Our target was a bacterial protein of the VOC family, and the sequence used may represent just one domain of it. The site was a strongly charged patch of helix and loop, where arginines and glutamates sat among small glycines and a proline.

The target sequence: MNGSQDQSEQSPITNVLAVVCVTDVERARGWYERALGRPVDREPMEGCLEWQLGDGGGLQVIADPEHAGHGMVTLGVDDIDAHVAVLRGRGLEVDGTHEGDMPEGATIRIAQLRDPDGNLVTFGEEPQTRPDSHQRTKAD

The starting binder, a 115-residue nanobody: QVQLVESGGGLVQAGGSLRLSCAASGFTFNPYILAWYRQAPGKEREWVAAIYVEDEEIKYADSVKGRFTISRDNAKNTVYLQMNSLKPEDTAVYYCYVYDDKSYWGQGTQVTVSA

This is the structural model for those sequences.
Amino acid sequence: MNGSQDQSEQSPITNVLAVVCVTDVERARGWYERALGRPVDREPMEGCLEWQLGDGGGLQVIADPEHAGHGMVTLGVDDIDAHVAVLRGRGLEVDGTHEGDMPEGATIRIAQLRDPDGNLVTFGEEPQTRPDSHQRTKAD
Amino acid sequence: QVQLVESGGGLVQAGGSLRLSCAASGFTFNPYILAWYRQAPGKEREWVAAIYVEDEEIKYADSVKGRFTISRDNAKNTVYLQMNSLKPEDTAVYYCYVYDDKSYWGQGTQVTVSA
Repeated sequence: MNGSQDQSEQSPITNVLAVVCVTDVERARGWYERALGRPVDREPMEGCLEWQLGDGGGLQVIADPEHAGHGMVTLGVDDIDAHVAVLRGRGLEVDGTHEGDMPEGATIRIAQLRDPDGNLVTFGEEPQTRPDSHQRTKAD
Repeated sequence: QVQLVESGGGLVQAGGSLRLSCAASGFTFNPYILAWYRQAPGKEREWVAAIYVEDEEIKYADSVKGRFTISRDNAKNTVYLQMNSLKPEDTAVYYCYVYDDKSYWGQGTQVTVSA
């Protein structure tokens, strides 16, 4: 009977949370709500803001002035041009998009922001697979 | 100094309605977010409704969609939450929230929905 064994072969780890440290969570709250396009999902303890993103992942923003500003997080989006337009419409400064090469000749497009403490937030769009792609791999 | 004062809370029977108001004073002219949060006893504070002012997008928590409406009156510097079809699980302290490069919170107003 292989059904139970198939379930038992899954990783026992069920969740991952990225953490960025900030000097003041109340200053960071609206910045991240604007950047992520969704309100805070949980505040599991004082000084901790949590967003639940995608299937089983998330981001915590925590008050830790000693470690503030040293975080780096990459978040996947389906349409980076649309997301960048939303970010700019909300008054966030985005460094713009640029391309990175991937194996198989595809490119990844990214856009980057710094939060108020200097943490680096990167949004990335995985390349689309199309039968007759006319999309250029080097965007503007 | 920014002050946010909520009003309009109270006791109401299930199925009833309440309208919360949040008057802002000392408010800077261009907030980025206007919102309502709530906190029930023994639970985490949770988001209820928000206006993203710059692009005028309005979002609601799934638990209140179709029942609650957030709005604002810029001439009065006031944010509203119209709460209809209230349920006992809506019982909480409701907080006004304004974001303008930092967070400002009201003191909260109690809403109690009896079965």

Residues are numbered sequentially along each chain, without an antibody numbering scheme. Every structure and binding outcome here was computed rather than measured.

At the start, the binder's CDR3 lay against the helix running through target Glu26, Arg29 and Gly30. CDR1 touched Gly30 and Arg34, CDR2 gathered around Arg90, and the framework reached Glu33 and the loop carrying Pro39 and Arg42. This design served as the current lead until something beat it.

## Variant 1: positions 54 and 97

I'd call Glu54→Gln/Tyr97→Gln a heavy loser for predicted binding. Binder Glu54, in CDR2, had rested against target Arg90, and Tyr97, in CDR3, against Arg29. The variant gave no reliable pose, so there were no new contacts to read. Removing a negative charge beside one arginine and an aromatic ring beside another could each have been costly. The starting design stayed.

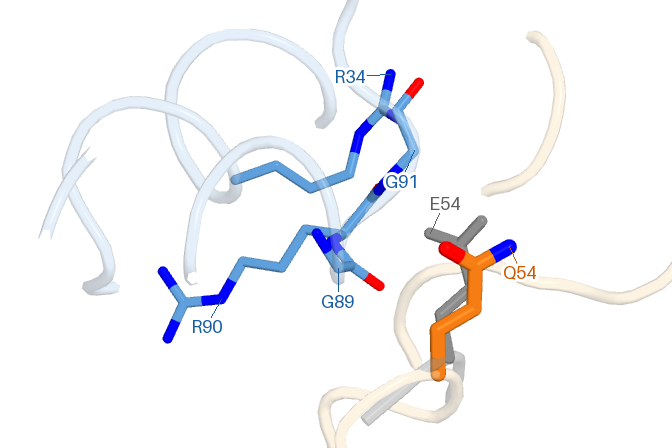
Glu54→Gln near target Arg34, Gly89 and Arg90, with the old side chain in gray, the new one in orange and target residues in blue. Here and below, any dashes link polar atoms that lie close in one sampled model; a bond that most other predictions lack is treated as absent in the text.

## Variant 2: positions 52 and 99

Introducing Tyr52→Leu/Tyr99→Thr sharply lowered the predicted affinity. In CDR2, Tyr52 had hydrogen-bonded to the backbone of target Glu33 and leaned on Arg34 and Arg90. In CDR3, Tyr99 had bonded to the backbone of target Arg27 and Trp31 and covered Gly30. Again the model could not place the binder with confidence. Losing both rings at once may have removed too much support, and neither substitution was kept.

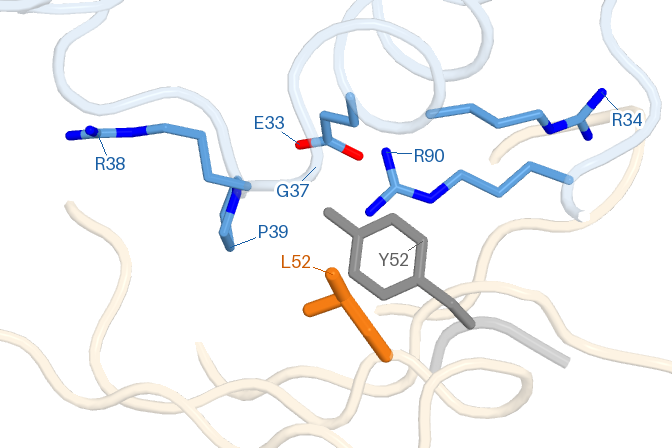
Tyr52→Leu near target Glu33, Arg34, Gly37 and Arg90.

## Variant 3: positions 52 and 55

The modelled grip of the Tyr52→Phe/Asp55→Asn variant tightened. Phe52 lacked the hydroxyl for the old hydrogen bond, but its ring lay against target Glu33, Arg34, Gly37 and Arg90. Nearby in CDR2, Asn55 gave up the aspartate's salt bridge to Arg90 and settled against Gly89, forming a backbone-to-backbone hydrogen bond. Elsewhere, binder Tyr97 gained a hydrogen bond to Glu33 and Ala50 met Pro39, while Lys59 lost its bond to Gly37.

My reading is that a closer fit outweighed the lost polar contacts, although I can't divide the credit between the substitutions. Both entered the current lead.

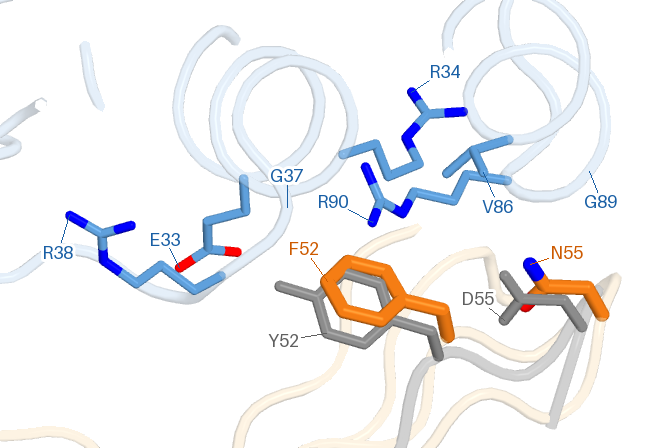
Tyr52→Phe/Asp55→Asn with target Glu33, Arg34, Gly37, Gly89 and Arg90.

## Variant 4: positions 55 and 99

When Asn55→Gly/Tyr99→Phe was assessed, the binder was predicted to underperform the current lead. Gly55 made no lasting contact where asparagine had held target Gly89. Phe99 still covered Gly30, but lost the tyrosine's packing and hydrogen bond at Arg27. Both positions gave something up without replacing it, which probably explains the decline. The pair was dropped.

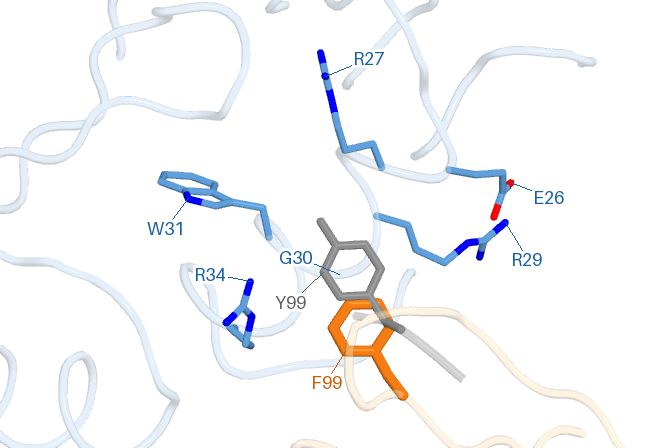
Tyr99→Phe beside target Arg27, Gly30 and Trp31.

## Variant 5: position 99

I'd call Tyr99→Ser a big winner for predicted binding, and here one substitution could take the credit. The tyrosine had lain over target Arg27 and Gly30, whereas the much smaller serine hydrogen-bonded to Glu33. Its neighbours adjusted too. Framework Tyr37 traded its bond with Glu33 for one to the backbone of target Val40. Binder Tyr32 reached Gly30, while Ile33 left Gly30 and Arg34.

A short hydroxyl side chain suits a nearby carboxylate, and removing the ring probably let the binder sit differently against the helix. Ser99 joined the current lead.

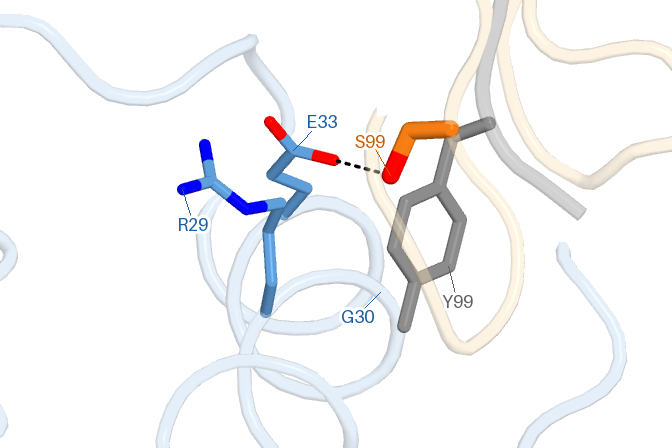
Tyr99→Ser with target Arg29, Gly30 and Glu33, the earlier binder superimposed on the variant's pose.

## Variant 6: positions 50 and 55

Introducing Ala50→Gln/Asn55→His cut the expected affinity severely. These CDR2 residues had sat against target Pro39 and Gly89 respectively, and with both enlarged, no dependable pose emerged. An alanine touching a proline ring may leave little room for a long polar side chain, but the histidine could equally have been responsible. The current lead stood.

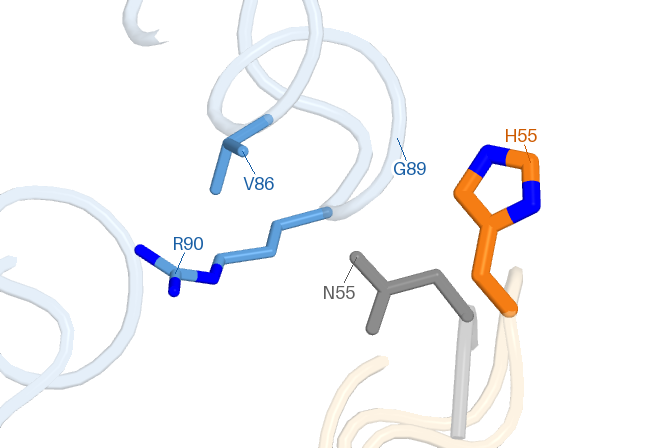
Asn55→His near target Val86, Gly89 and Arg90.

## Variant 7: positions 52 and 97

The predicted grip of the Phe52→Leu/Tyr97→Asn variant loosened greatly. Leu52 only grazed target Gly37 and Pro39, where phenylalanine had spanned the space between Glu33, Arg34 and Arg90. Asn97 hardly reached Arg29 or Glu33, losing the tyrosine's packing and hydrogen bond at Glu33. The pose shifted, and binder Tyr37 let go of Pro39 and Val40. The shorter side chains seemed unable to reach as the rings had, and both were discarded.

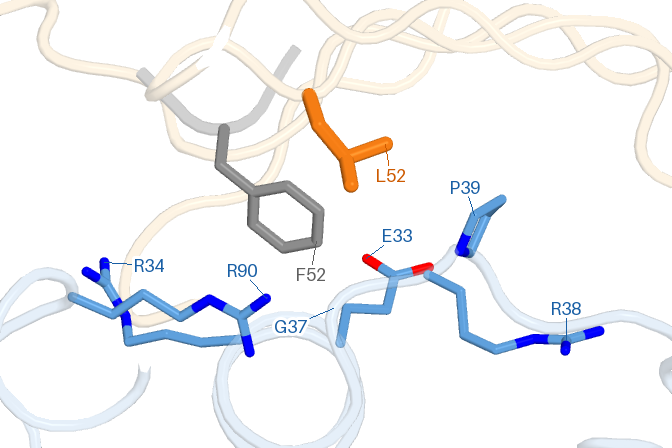
Phe52→Leu near target Glu33, Arg34, Gly37, Pro39 and Arg90.

## Variant 8: positions 33 and 103

On assessment, Ile33→Ala/Ser103→Ala fell far below the current lead in predicted binding. In CDR1, Ile33 had pressed against target Glu33, which alanine scarcely touched. In CDR3, Ala103 lost the serine's side-chain hydrogen bond to Glu26, but kept its backbone bond there and its contact with Arg29. Either the lost bulk or the lost hydroxyl might have mattered, and this variant alone could not say which. It was not kept.

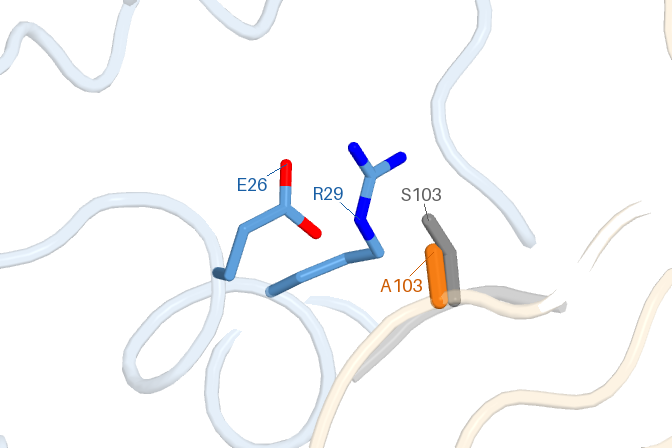
Ser103→Ala beside target Glu26 and Arg29.

## Variant 9: position 102

I'd call Lys102→Arg a loser by a wide predicted margin. This CDR3 lysine had only brushed target Glu26, and arginine, despite carrying the same charge, found no steady partner. Farther away, binder Tyr37 left Pro39 and Val40 and returned to Glu33, and Tyr32 lost Gly30, undoing part of the rearrangement that came with Ser99. The local contacts did not explain so large an effect. Lysine stayed.

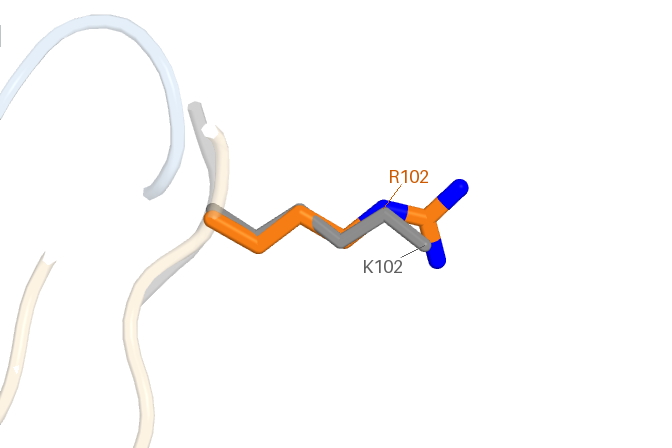
Lys102→Arg, with the earlier binder superimposed on the variant's pose and no target residue near enough to draw.

## Variant 10: positions 100 and 103

Introducing Asp100→Ser/Ser103→Ala raised the predicted affinity. Asp100, in CDR3, had been at the fringe of target Glu26 and Gly30, and Ser100 made no persistent contact. Ala103 again kept the backbone bond to Glu26 and the contact with Arg29, while binder Lys102 now rested against Glu26.

Removing a negative charge near that glutamate may have eased repulsion, although no variant tested this alone. The result also showed that the hydroxyl at 103 was dispensable here, casting suspicion on Ile33→Ala in variant 8. Both substitutions passed into the current lead.

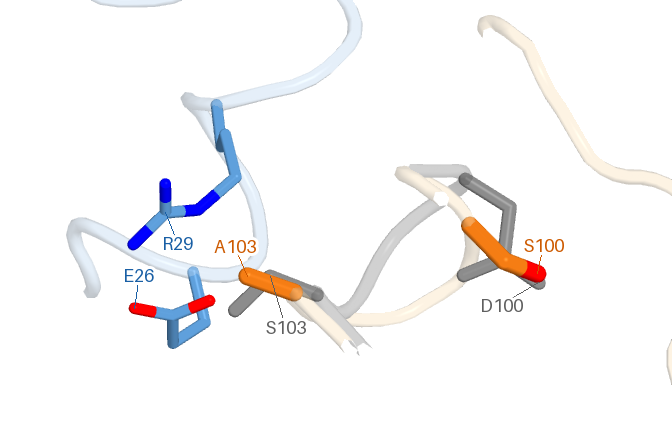
Asp100→Ser/Ser103→Ala with target Glu26 and Arg29.

## Variant 11: positions 32 and 52

The computed grip of the Tyr32→His/Phe52→Tyr variant loosened markedly. In CDR1, His32 stayed against target Arg34 and hydrogen-bonded to it, but lost the tyrosine's contact with Gly30. Tyr52 bonded to the backbone of Glu33 and Arg38 and lost Gly37. Meanwhile, binder Tyr37 again left Pro39 and Val40. The new hydrogen bonds apparently did not make up for the altered seating, and the current lead was unchanged.

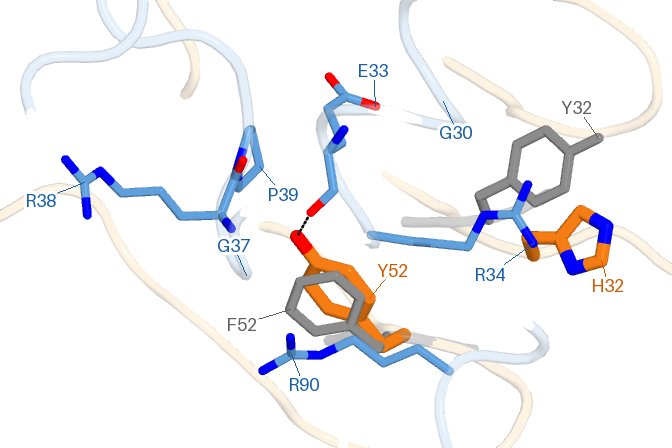
Tyr32→His/Phe52→Tyr among target Gly30, Glu33, Arg34, Gly37, Arg38 and Arg90.

## Variant 12: positions 32 and 52

Once assessed, Tyr32→Asn/Phe52→Leu trailed the current lead in predicted binding. Asn32 kept target Arg34 but not Gly30. Leu52 kept Gly37 and Arg90 but lost Glu33 and Arg34. Binder Ile33 picked up Pro39, yet the smaller side chains covered less of the helix, a plausible reason for the drop. Neither was carried forward.

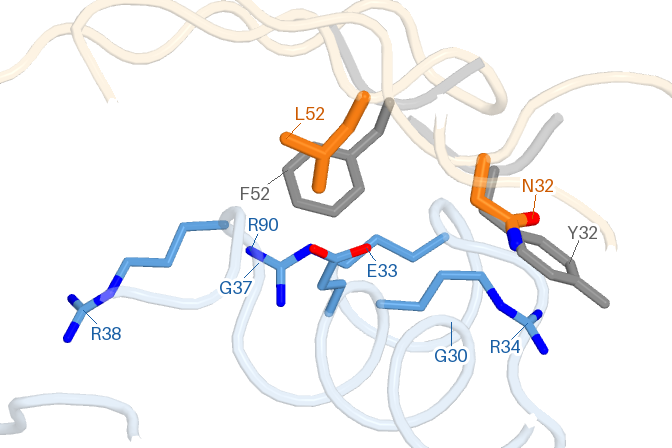
Tyr32→Asn/Phe52→Leu near target Gly30, Glu33, Arg34, Gly37 and Arg90.

## Variant 13: positions 32 and 103

I'd call Tyr32→Asp/Ala103→Val a loser for predicted binding. An aspartate might seem a natural partner for target Arg34, but Asp32 made only glancing contact with it and no longer reached Gly30. Val103 still touched Arg29 but lost the backbone bond to Glu26, and binder Lys102 came away from Glu26 as well. The branched valine may have displaced this stretch of CDR3. The current lead remained.

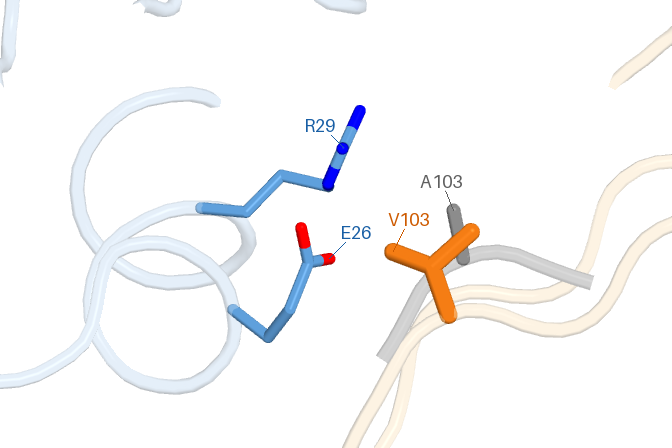
Ala103→Val beside target Glu26 and Arg29.

## Variant 14: positions 35 and 55

Introducing Ala35→Trp/Asn55→Leu lowered the modelled affinity drastically. Ala35, at the end of CDR1, had been just within reach of target Pro39, and Asn55 had lain against Gly89. No trustworthy pose was found. Tryptophan may have been too large for the space, or leucine a poor match for the glycine's exposed polar backbone. Both were set aside.

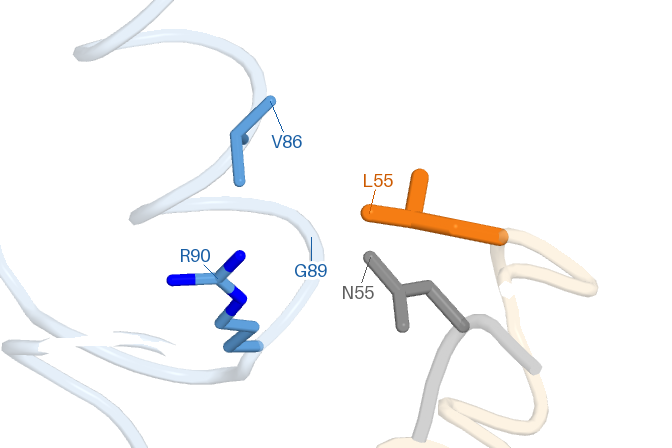
Asn55→Leu near target Val86, Gly89 and Arg90.

## Variant 15: positions 55 and 103

The expected grip of the Asn55→Thr/Ala103→Trp variant weakened greatly. The original residues had met target Gly89 at one end of the site and Glu26 and Arg29 at the other, and the variant could not be placed reliably. Crowding by tryptophan would fit the earlier result with valine, but threonine's share was unknown. Neither was adopted.

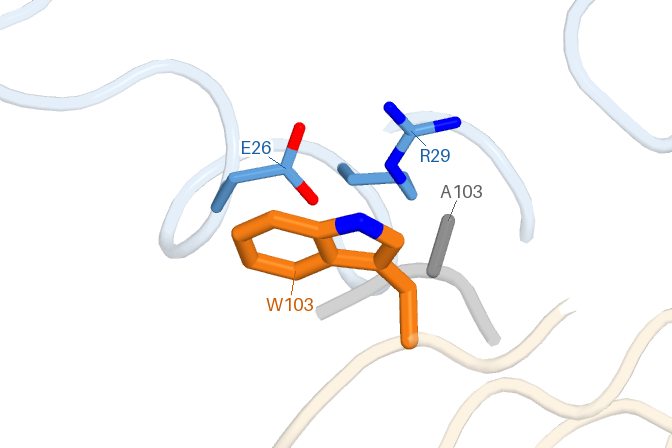
Ala103→Trp near target Glu26 and Arg29, the variant superimposed on the earlier design's pose.

## What the target asked of a binder

The best design overall was variant 10, carrying Tyr52→Phe/Asp55→Asn/Tyr99→Ser/Asp100→Ser/Ser103→Ala. It was predicted to bind far better than the start, with a confidently modelled interface.

Its sequence: QVQLVESGGGLVQAGGSLRLSCAASGFTFNPYILAWYRQAPGKEREWVAAIFVENEEIKYADSVKGRFTISRDNAKNTVYLQMNSLKPEDTAVYYCYVSSDKAYWGQGTQVTVSA

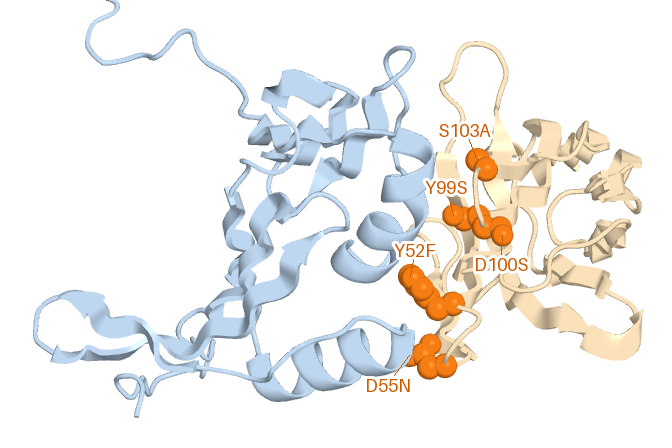
The whole final complex, with the target in pale blue, the binder in pale orange and side chains that differ from the start as orange spheres.

Along the target's helix, the predictions favored broad rings together with short side chains. Binder Tyr32 covered Gly30 and Arg34, and Phe52 bridged from the helix to Arg90. Target Glu33 was a focal point, touched by binder Ile33 and hydrogen-bonded by Tyr97 and Ser99, the clearest single gain. Near target Glu26, the favored arrangement was a neutral residue at 100, lysine at 102 and a small residue at 103 that preserved the backbone hydrogen bond.

Around the loops, the preferred design kept Asn55 against target Gly89 and Glu57 in a salt bridge with Arg90. Binder Tyr37, Trp47 and Ala50 surrounded Pro39, and Glu44 paired with Arg42, although those framework residues were never varied.

The predictions argued against arginine at 102. More tentatively, because these substitutions came in pairs, they disfavored shrinking 32, 33, 52 or 97, replacing Asn55, and adding bulk at 35, 50 or 103. Overall, they favored a close fit to the helix and its neighbouring loop, even at the cost of a salt bridge or hydrogen bond.